# Fitting a nanobody to a NifU N-terminal domain protein

A surface that mixes acidic and hydrophobic side chains poses a chemical problem. A binder must cover the oily groups without stripping water from nearby carboxylates, unless it offers them hydrogen bonds in return. Our target, a bacterial NIF system FeS cluster assembly NifU N-terminal domain-containing protein, presents such a surface to a nanobody.

Target sequence: MNLEKSKKRIAKRVKMSRQGYPEITIEYFGKAAGCADGVSVKFCLEEGAEIQEQRFSSVIDAREDEAIQSAMVKIIERSEAMSVVQIEGVTAVG

Starting nanobody: QVQLVESGGGLVQTGDSLRLSCAASGRTSNIDLMGWFRQAPGKERELVAAIFLSSGRTYYADFAKGRFTISRDNAKNMLYLRMSSLKPEDTAVYYCAAFEYHLYEGGYTLTEYWGQGTQVTVSS

Modelled complex:
């Protein structure tokens, strides 16, 4: 799936997100706000459940990485998540 | 499996242009992304530009936008970096790199291939 199609599918799921579980949380992180070195995808099956986390590192910018965006679409669509929350911006780490 | 050989580096003056070339050989059919990285003495290696081979989509570091152009000749298995308006701060060893993505249920892994690098020196 190309980058733009993947980004649009994720954005649609975030926009159309309902409250509840399962819940997916997407968080980009990096050394600077202008470039995401990676992304964290957290899955929580039900309230109070243990969070399962997947991390993806990018050699460019995770938000512009076709492979990462495509993988996230597959995770979101296979999860049957009720809610998809994206944390805004790039969380500084390091 | 994949060999990358850079060429085209050298000593140039501020404001000059230079074209780097990268010849790829071996089992290149599974490469998903190619790019140029650079490393100046005492600094970490940083991305300059990248191109996704299937889509042709390009990505540029901020310092490269408007000055550098990445391109590929699929028939010759060549990757190029055209650099213009060169500055002393562009002085670095420039590396060609290729990446093969392996998707799995929990994410992906990368197989990375790197060239030996070509020196670019920009004098005042």
């Amino acid at each position: 799936m190309n980058l733009e199609k993947s980004k649009k599918r994720i954005a649609k799921r975030v926009k159309m997100s309902r409250q509840g579980y399962p819940e997916i949380t997407i968080e980009y992180f990096g050394k600077a706000a202008g470039c995401a070195d990676g992304v964290s995808v957290k899955f929580c099956l039900e309230e109070g459940a243990e969070i399962q986390e997947q991390r993806f590192s990018s050699v460019i910018d995770a938000r512009e990485d076709e492979a990462i965006q495509s993988a996230m679409v597959k995770i979101i669509e296979r999860s049957e998540a009720m809610s998809v929350v994206q944390i805004e911006g790039v969380t500084a780490v390091g | 499996q994949v060999q990358l050989v850079e060429s085209g580096g050298g000593l140039v003056q501020t404001g000059d242009s230079l074209r780097l070339s990268c010849a790829a050989s071996g089992r290149t059919s599974n490469i998903d992304l190619m790019g140029w990285f650079r490393q100046a003495p005492g600094k970490e290696r940083e991305l300059v530009a990248a191109i996704f081979l299937s889509s042709g989509r390009t990505y540029y570091a901020d310092f490269a936008k408007g000055r550098f152009t990445i391109s590929r000749d699929n028939a010759k298995n060549m990757l190029y970096l055209r650099m213009s308006s060169l500055k002393p701060e562009d002085t670095a060893v420039y590396y060609c790199a290729a990446f093969e993505y392996h998707l799995y249920e929990g994410g992906y892994t990368l197989t990375e291939y790197w060239g030996q690098g070509t020196q670019v020196t920009v004098s005042s």

All structures and binding effects here are calculated estimates that experiments would have to confirm. Residues are numbered sequentially along each chain, without an antibody numbering scheme.

The site runs from a target strand containing Phe56 and Ser57, through a loop bearing Val59, Ile60, Asp61, Glu64 and Asp65, into a helix with Glu66, Ala67, Ile68, Ala71 and Lys74. Leu3 and Glu4 lie on another helix. The nanobody approaches mainly with its CDR2 and CDR3 loops. Each design is compared with the working design, the best so far. Mutations are always in the nanobody.

## S55I and Y101F

In CDR2, Ser55 hydrogen bonds to target Glu66. In CDR3, Tyr101 hydrogen bonds to Asp65 and rests against Ala67. With S55I and Y101F, the design comes out far behind in the prediction and has no reliable pose. Each mutation removes a hydroxyl from beside a carboxylate, a plausible cost, though their shares cannot be separated.

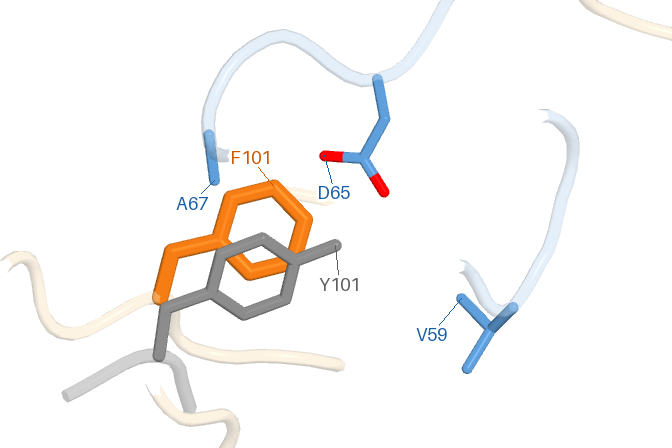
Y101F near target Val59, Asp65 and Ala67, with the old side chain gray, the new one orange and target residues blue. Each close-up shows one of several predicted models, with close polar atoms joined by dashes; some don't hold up in repeat predictions, and the text doesn't count them.

## F52G, S55N, F99Y and Y108F

Nanobody Phe52 lies against target Ile60, Asp65 and Glu66, next to the Ser55 hydrogen bond. Phe99 covers Val59, while Tyr108 contacts Phe56 and Ile68 and bonds to the Ser57 backbone. The calculation disfavors this set, and the binding geometry becomes uncertain. Losing the whole ring at position 52 may matter, but any of the four mutations could contribute.

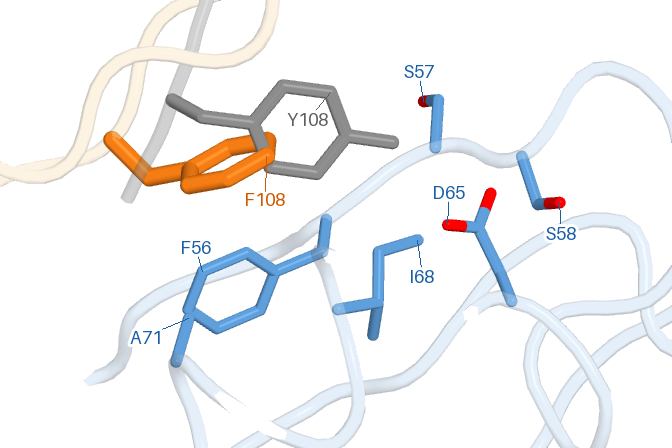
Y108F with target Phe56, Ser57, Asp65 and Ile68.

## G106S

Gly106 in CDR3 only grazes target Gln54. With serine here, the predicted effect is neutral. The contact stays marginal, suggesting room for a small side chain but little for it to do. The starting sequence remains the working design.

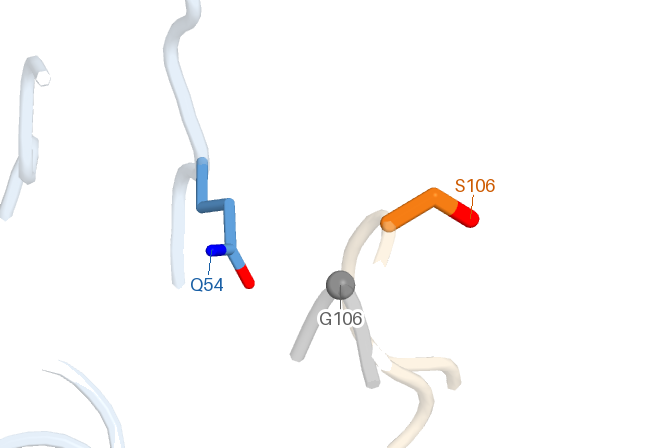
G106S beside target Gln54.

## Y59R

Tyr59 in CDR2 spreads across target Ile60, Asp61 and Glu64. Y59R comes out behind in the prediction, with no dependable pose. Arginine might seem a natural partner for two acids, but a flat ring probably covers this loop better than a flexible charged chain.

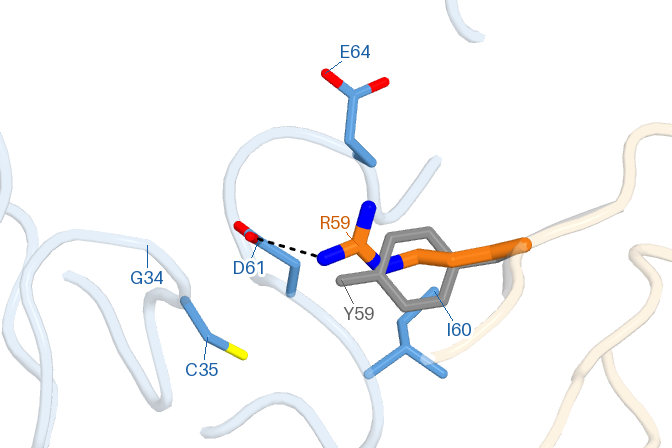
Y59R with target Ile60, Asp61 and Glu64.

## L33F, F99Y, E105Y and L110Y

Nanobody Leu33 and Leu110 brush target Val59, Phe99 sits against it, and Glu105 has no lasting contact. The predicted effect of the four mutations is negative, and the complex cannot be placed with confidence. Three enlarged side chains around one valine may crowd each other.

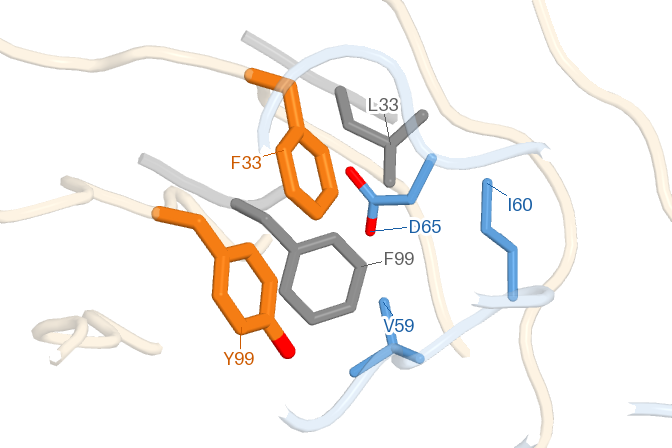
F99Y and L33F near target Val59, Ile60 and Asp65.

## F52L, S55D, E105R and G106L

This design alters Phe52 and Ser55, which both meet target Glu66, along with the peripheral Glu105 and Gly106. It is disfavored by the calculation and yields no trustworthy pose. An aspartate at position 55 could repel Glu66, although that mutation is not tested alone.

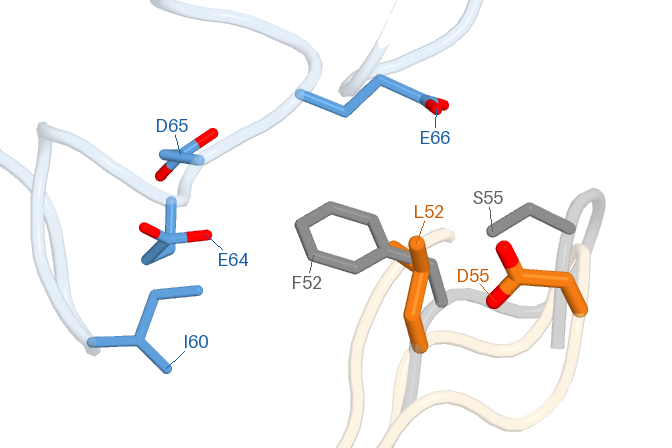
F52L and S55D with target Ile60, Glu64, Asp65 and Glu66.

## F99Y and Y108K

These CDR3 mutations replace the ring on target Val59 and the ring on Phe56 and Ile68. The pair comes out behind in the prediction, leaving the pose unresolved. Lysine may be ill suited to that hydrophobic patch, but F99Y has now accompanied three setbacks and is also suspect.

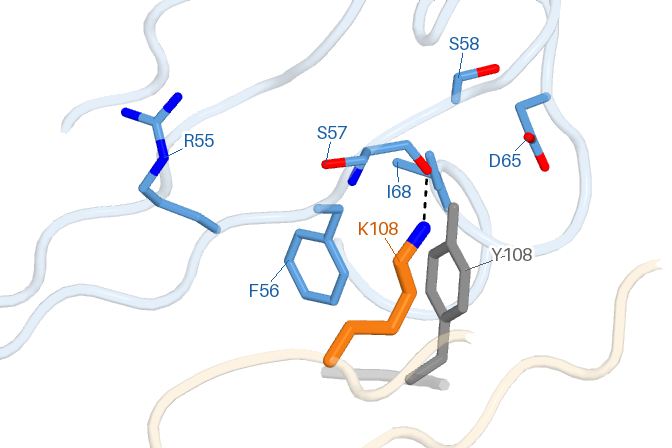
Y108K with target Phe56, Ser57 and Ile68.

## Y108I

Here Tyr108 changes alone, putting both its packing and its bond to the target Ser57 backbone in question. The design comes out about level in the prediction and is not carried forward. Isoleucine loses the hydrogen bond but still contacts Phe56 and Ile68, so hydrophobic coverage seems sufficient here.

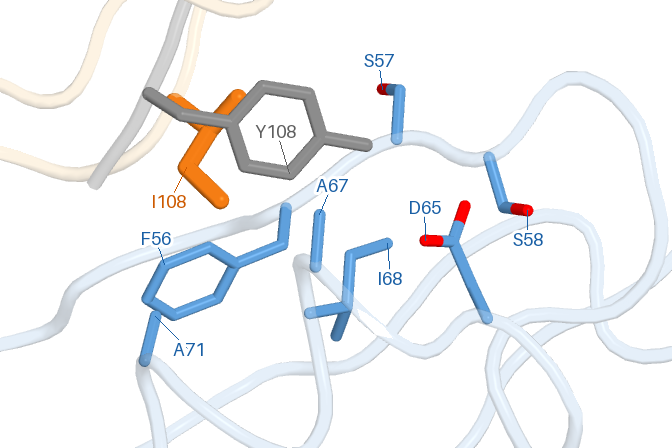
Y108I with target Phe56, Ser57, Ile68 and Ala71.

## Y101F and Y108V

Y101F removes the hydroxyl that meets target Asp65, and Y108V shrinks the side chain on Phe56 and Ile68. The predicted effect is strongly negative, with no convincing pose. Since position 108 tolerates isoleucine, and both designs containing Y101F fall far behind, the Tyr101 hydroxyl looks important. Valine could still add a cost of its own.

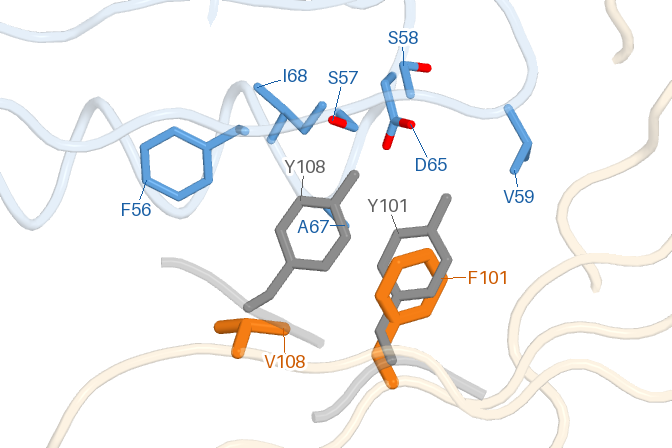
Y108V and Y101F, laid onto the earlier design's pose, with target Phe56, Asp65, Ala67 and Ile68.

## G107D

Gly107 in CDR3 lightly touches target Gln54 and Phe56. G107D is favored by the calculation and enters the working design. The aspartate only skims Arg55, without a salt bridge. Longer-range attraction or a less flexible loop might help, but the contacts do not establish why.

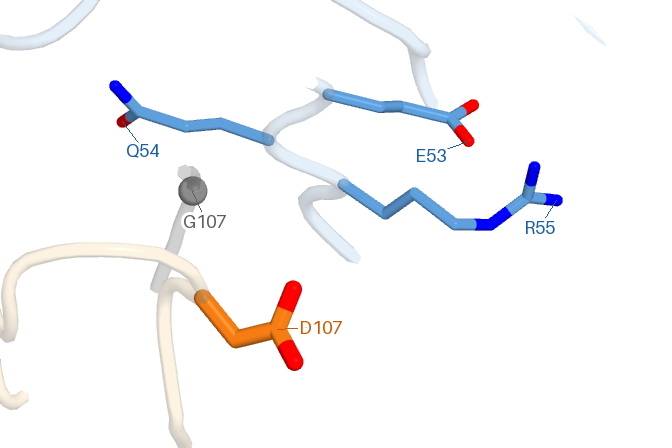
G107D near target Glu53, Gln54 and Arg55, with the old binder laid onto the new pose.

## H102D and T109S

Neither His102 nor Thr109 of CDR3 has a steady target contact. Mutating both puts the design far behind in the prediction. The replacements make no steady contact either, and Tyr108 even regains its bond to the target Ser57 backbone. The contacts leave the loss unexplained; loop shape or extra negative charge may be involved.

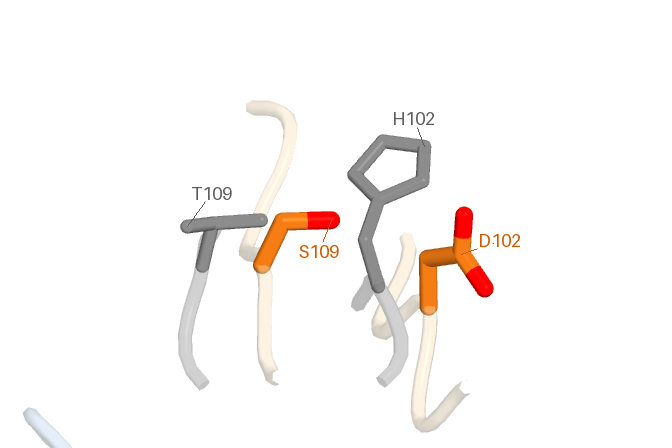
H102D and T109S, with no target residue close enough to be drawn.

## D32H, L33I, L53P and G106R

Asp32 in CDR1 and Leu53 in CDR2 have no stable target contact. Leu33 grazes target Val59, and Gly106 now skims Glu53, Gln54 and Arg55. The predicted effect is positive, so all four mutations join the working design.

Ile33 settles against Val59, His32 just reaches Ala67, Arg106 brushes Gln54, and Pro53 stays out of contact. Elsewhere in the nanobody, Ser54 gains a hydrogen bond to Glu66, Arg57 bonds to the Glu64 backbone, and Leu103 contacts Ala67. Closer packing and a reshaped CDR2 could explain the gain, but no single mutation can claim it.

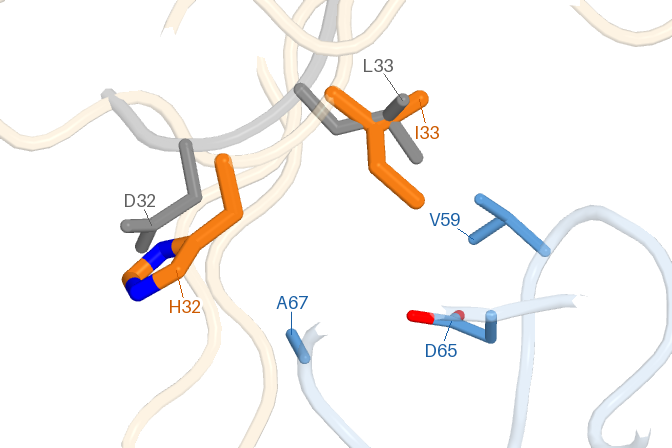
L33I and D32H with target Val59, Asp65 and Ala67.

## F52H, S55R, Y59F and Y108E

Nanobody Phe52, Ser55 and Tyr59 together cover the target from Ile60 to Glu66, while Tyr108 lies on Phe56 and Ser57. The calculation strongly disfavors this combination.

Arg55 forms a salt bridge with Glu66, but His52 makes only glancing contacts, Phe59 keeps only Ile60, and Glu108 disengages. The bonds from Ser54 to Glu66 and from Arg57 to the Glu64 backbone also disappear. One new ion pair apparently cannot repay such widespread losses.

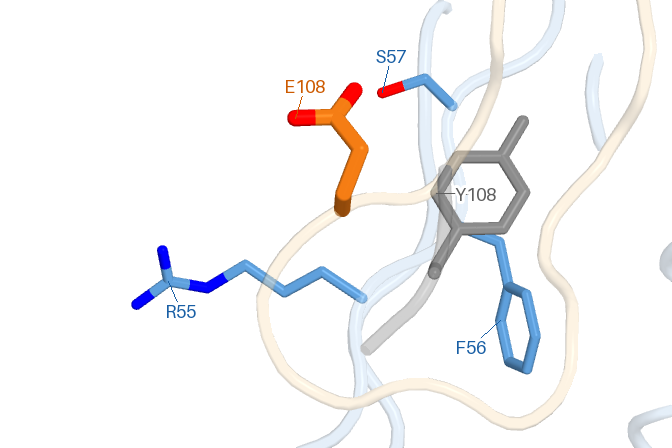
Y108E near target Arg55, Phe56 and Ser57.

## F52I, S55N, R57K and Y59M

These mutations again replace the CDR2 residues covering target Ile60 to Glu66. They also include Arg57, which touches Leu3 and holds Glu64 by a salt bridge and a backbone hydrogen bond. The design comes out far behind in the prediction, without a well-defined pose. Giving up two rings and arginine's broad hydrogen-bonding group probably dismantles too much of this face.

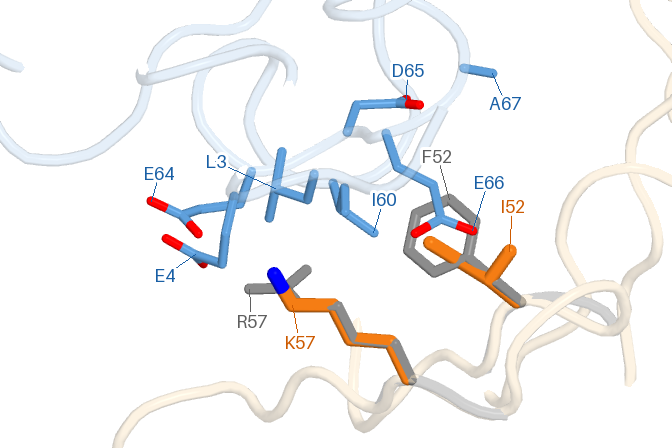
R57K and F52I, laid onto the earlier design's pose, with target Leu3, Ile60, Glu64 and Glu66.

## Y104S

In the working design, Tyr104 of CDR3 leans on target Ala71 and Lys74. The predicted effect of Y104S is negative. Serine makes no lasting contact, presumably because it is too short to reach the helix.

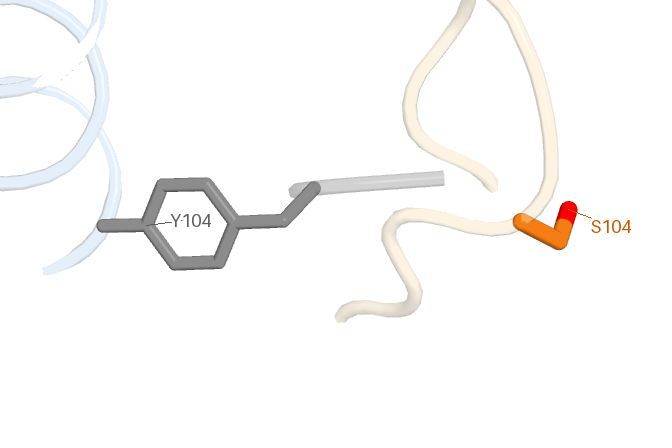
Y104S, with the old binder laid onto the new pose and no target residue close enough to be drawn.

## F52H

Now Phe52, which rests on target Ile60, Asp65 and Glu66, changes by itself. F52H comes out ahead in the prediction and is carried forward. Histidine packs against Glu66 and hydrogen bonds to its backbone. Nanobody His32 closes onto Ala67, and Arg57 loses its Glu64 backbone bond while gaining a salt bridge to Glu4.

A compact polar ring seems to suit this acidic edge. Its earlier appearance in a disfavored design shows how companion mutations can hide a useful one.

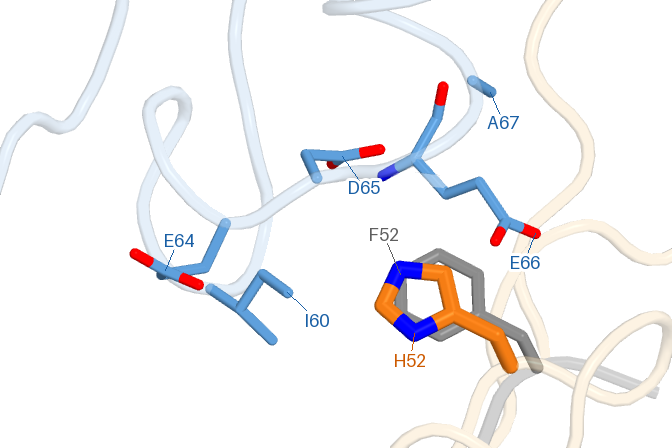
F52H with target Ile60, Glu64, Asp65 and Glu66.

## S29D and L110R

Ser29 in CDR1 has no steady contact, and Leu110 in CDR3 barely reaches target Val59. The calculation favors the pair, and both enter the working design. Arg110 lies against Val59 and hydrogen bonds to both the side chain and backbone of Ser57, while Asp29 stays out of contact. Arginine's long stem and polar tip offer the likelier explanation, though it is not tested alone.

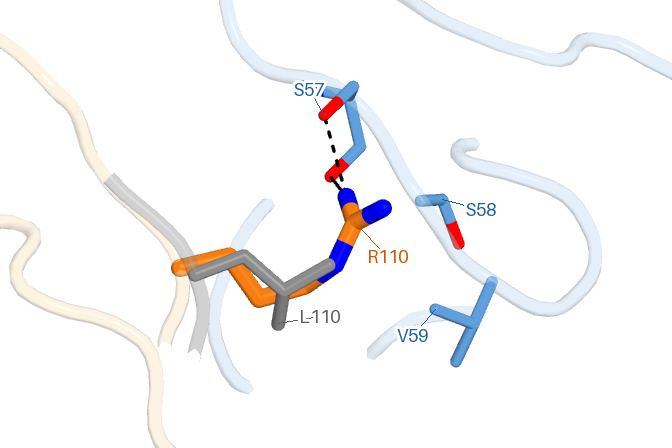
L110R with target Ser57, Ser58 and Val59.

## H52R

Nanobody His52 packs against target Glu66 and bonds to its backbone. With arginine in its place, the predicted effect is strongly negative and no reliable pose emerges. Despite the surrounding acids, this position seems to need a compact shape more than a positive charge.

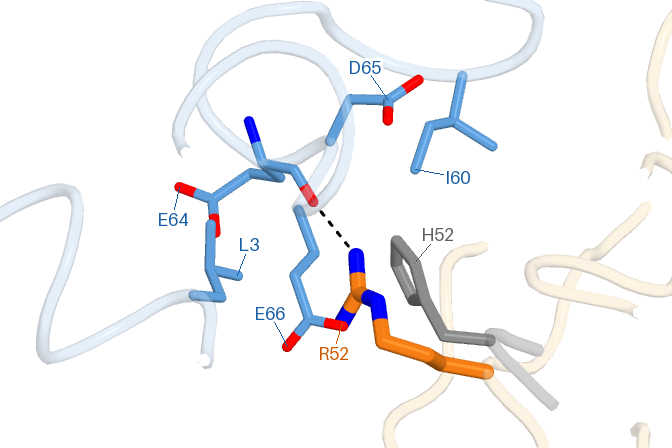
H52R with target Leu3, Ile60, Glu64, Asp65 and Glu66.

## The resulting nanobody

The best design carries S29D, D32H, L33I, F52H, L53P, G106R, G107D and L110R. It comes out far ahead of the start in the prediction, with a confidently modelled interface.

Final sequence: QVQLVESGGGLVQTGDSLRLSCAASGRTDNIHIMGWFRQAPGKERELVAAIHPSSGRTYYADFAKGRFTISRDNAKNMLYLRMSSLKPEDTAVYYCAAFEYHLYERDYTRTEYWGQGTQVTVSS

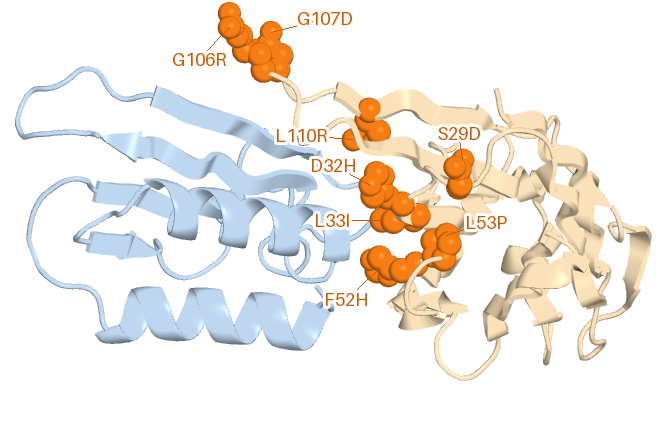
The final complex, with the target pale blue, the nanobody pale orange and side chains that differ from the start as orange spheres.

## What this target wants

Along the target's acidic stretch, the predictions favor well-placed hydrogen-bonding groups: nanobody His52, Ser54 and Ser55 at Glu66, and Tyr101 at Asp65. Nearby, Arg57 pairs with Glu4.

The hydrophobic patches call for fitted coverage. Nanobody Ile33 and Phe99 cover Val59, while framework Leu47 and the Tyr59 ring cover Ile60. Leu103 and Tyr104 reach the helix at Ala71 and Lys74, respectively. Position 108 accepts tyrosine or isoleucine against Phe56, and Arg110 combines packing on Val59 with hydrogen bonds to Ser57. At the rim, aspartate is favored over glycine at position 107.

The predictions argue against arginine at nanobody positions 52 and 59, and against shortening Tyr104 to serine. Evidence from combined mutations also cautions against removing the Tyr101 hydroxyl, adding one to Phe99, replacing Ser55, charging position 108, or pairing H102D with T109S. On this acidic surface, positive charge appears useful only where the side chain also fits.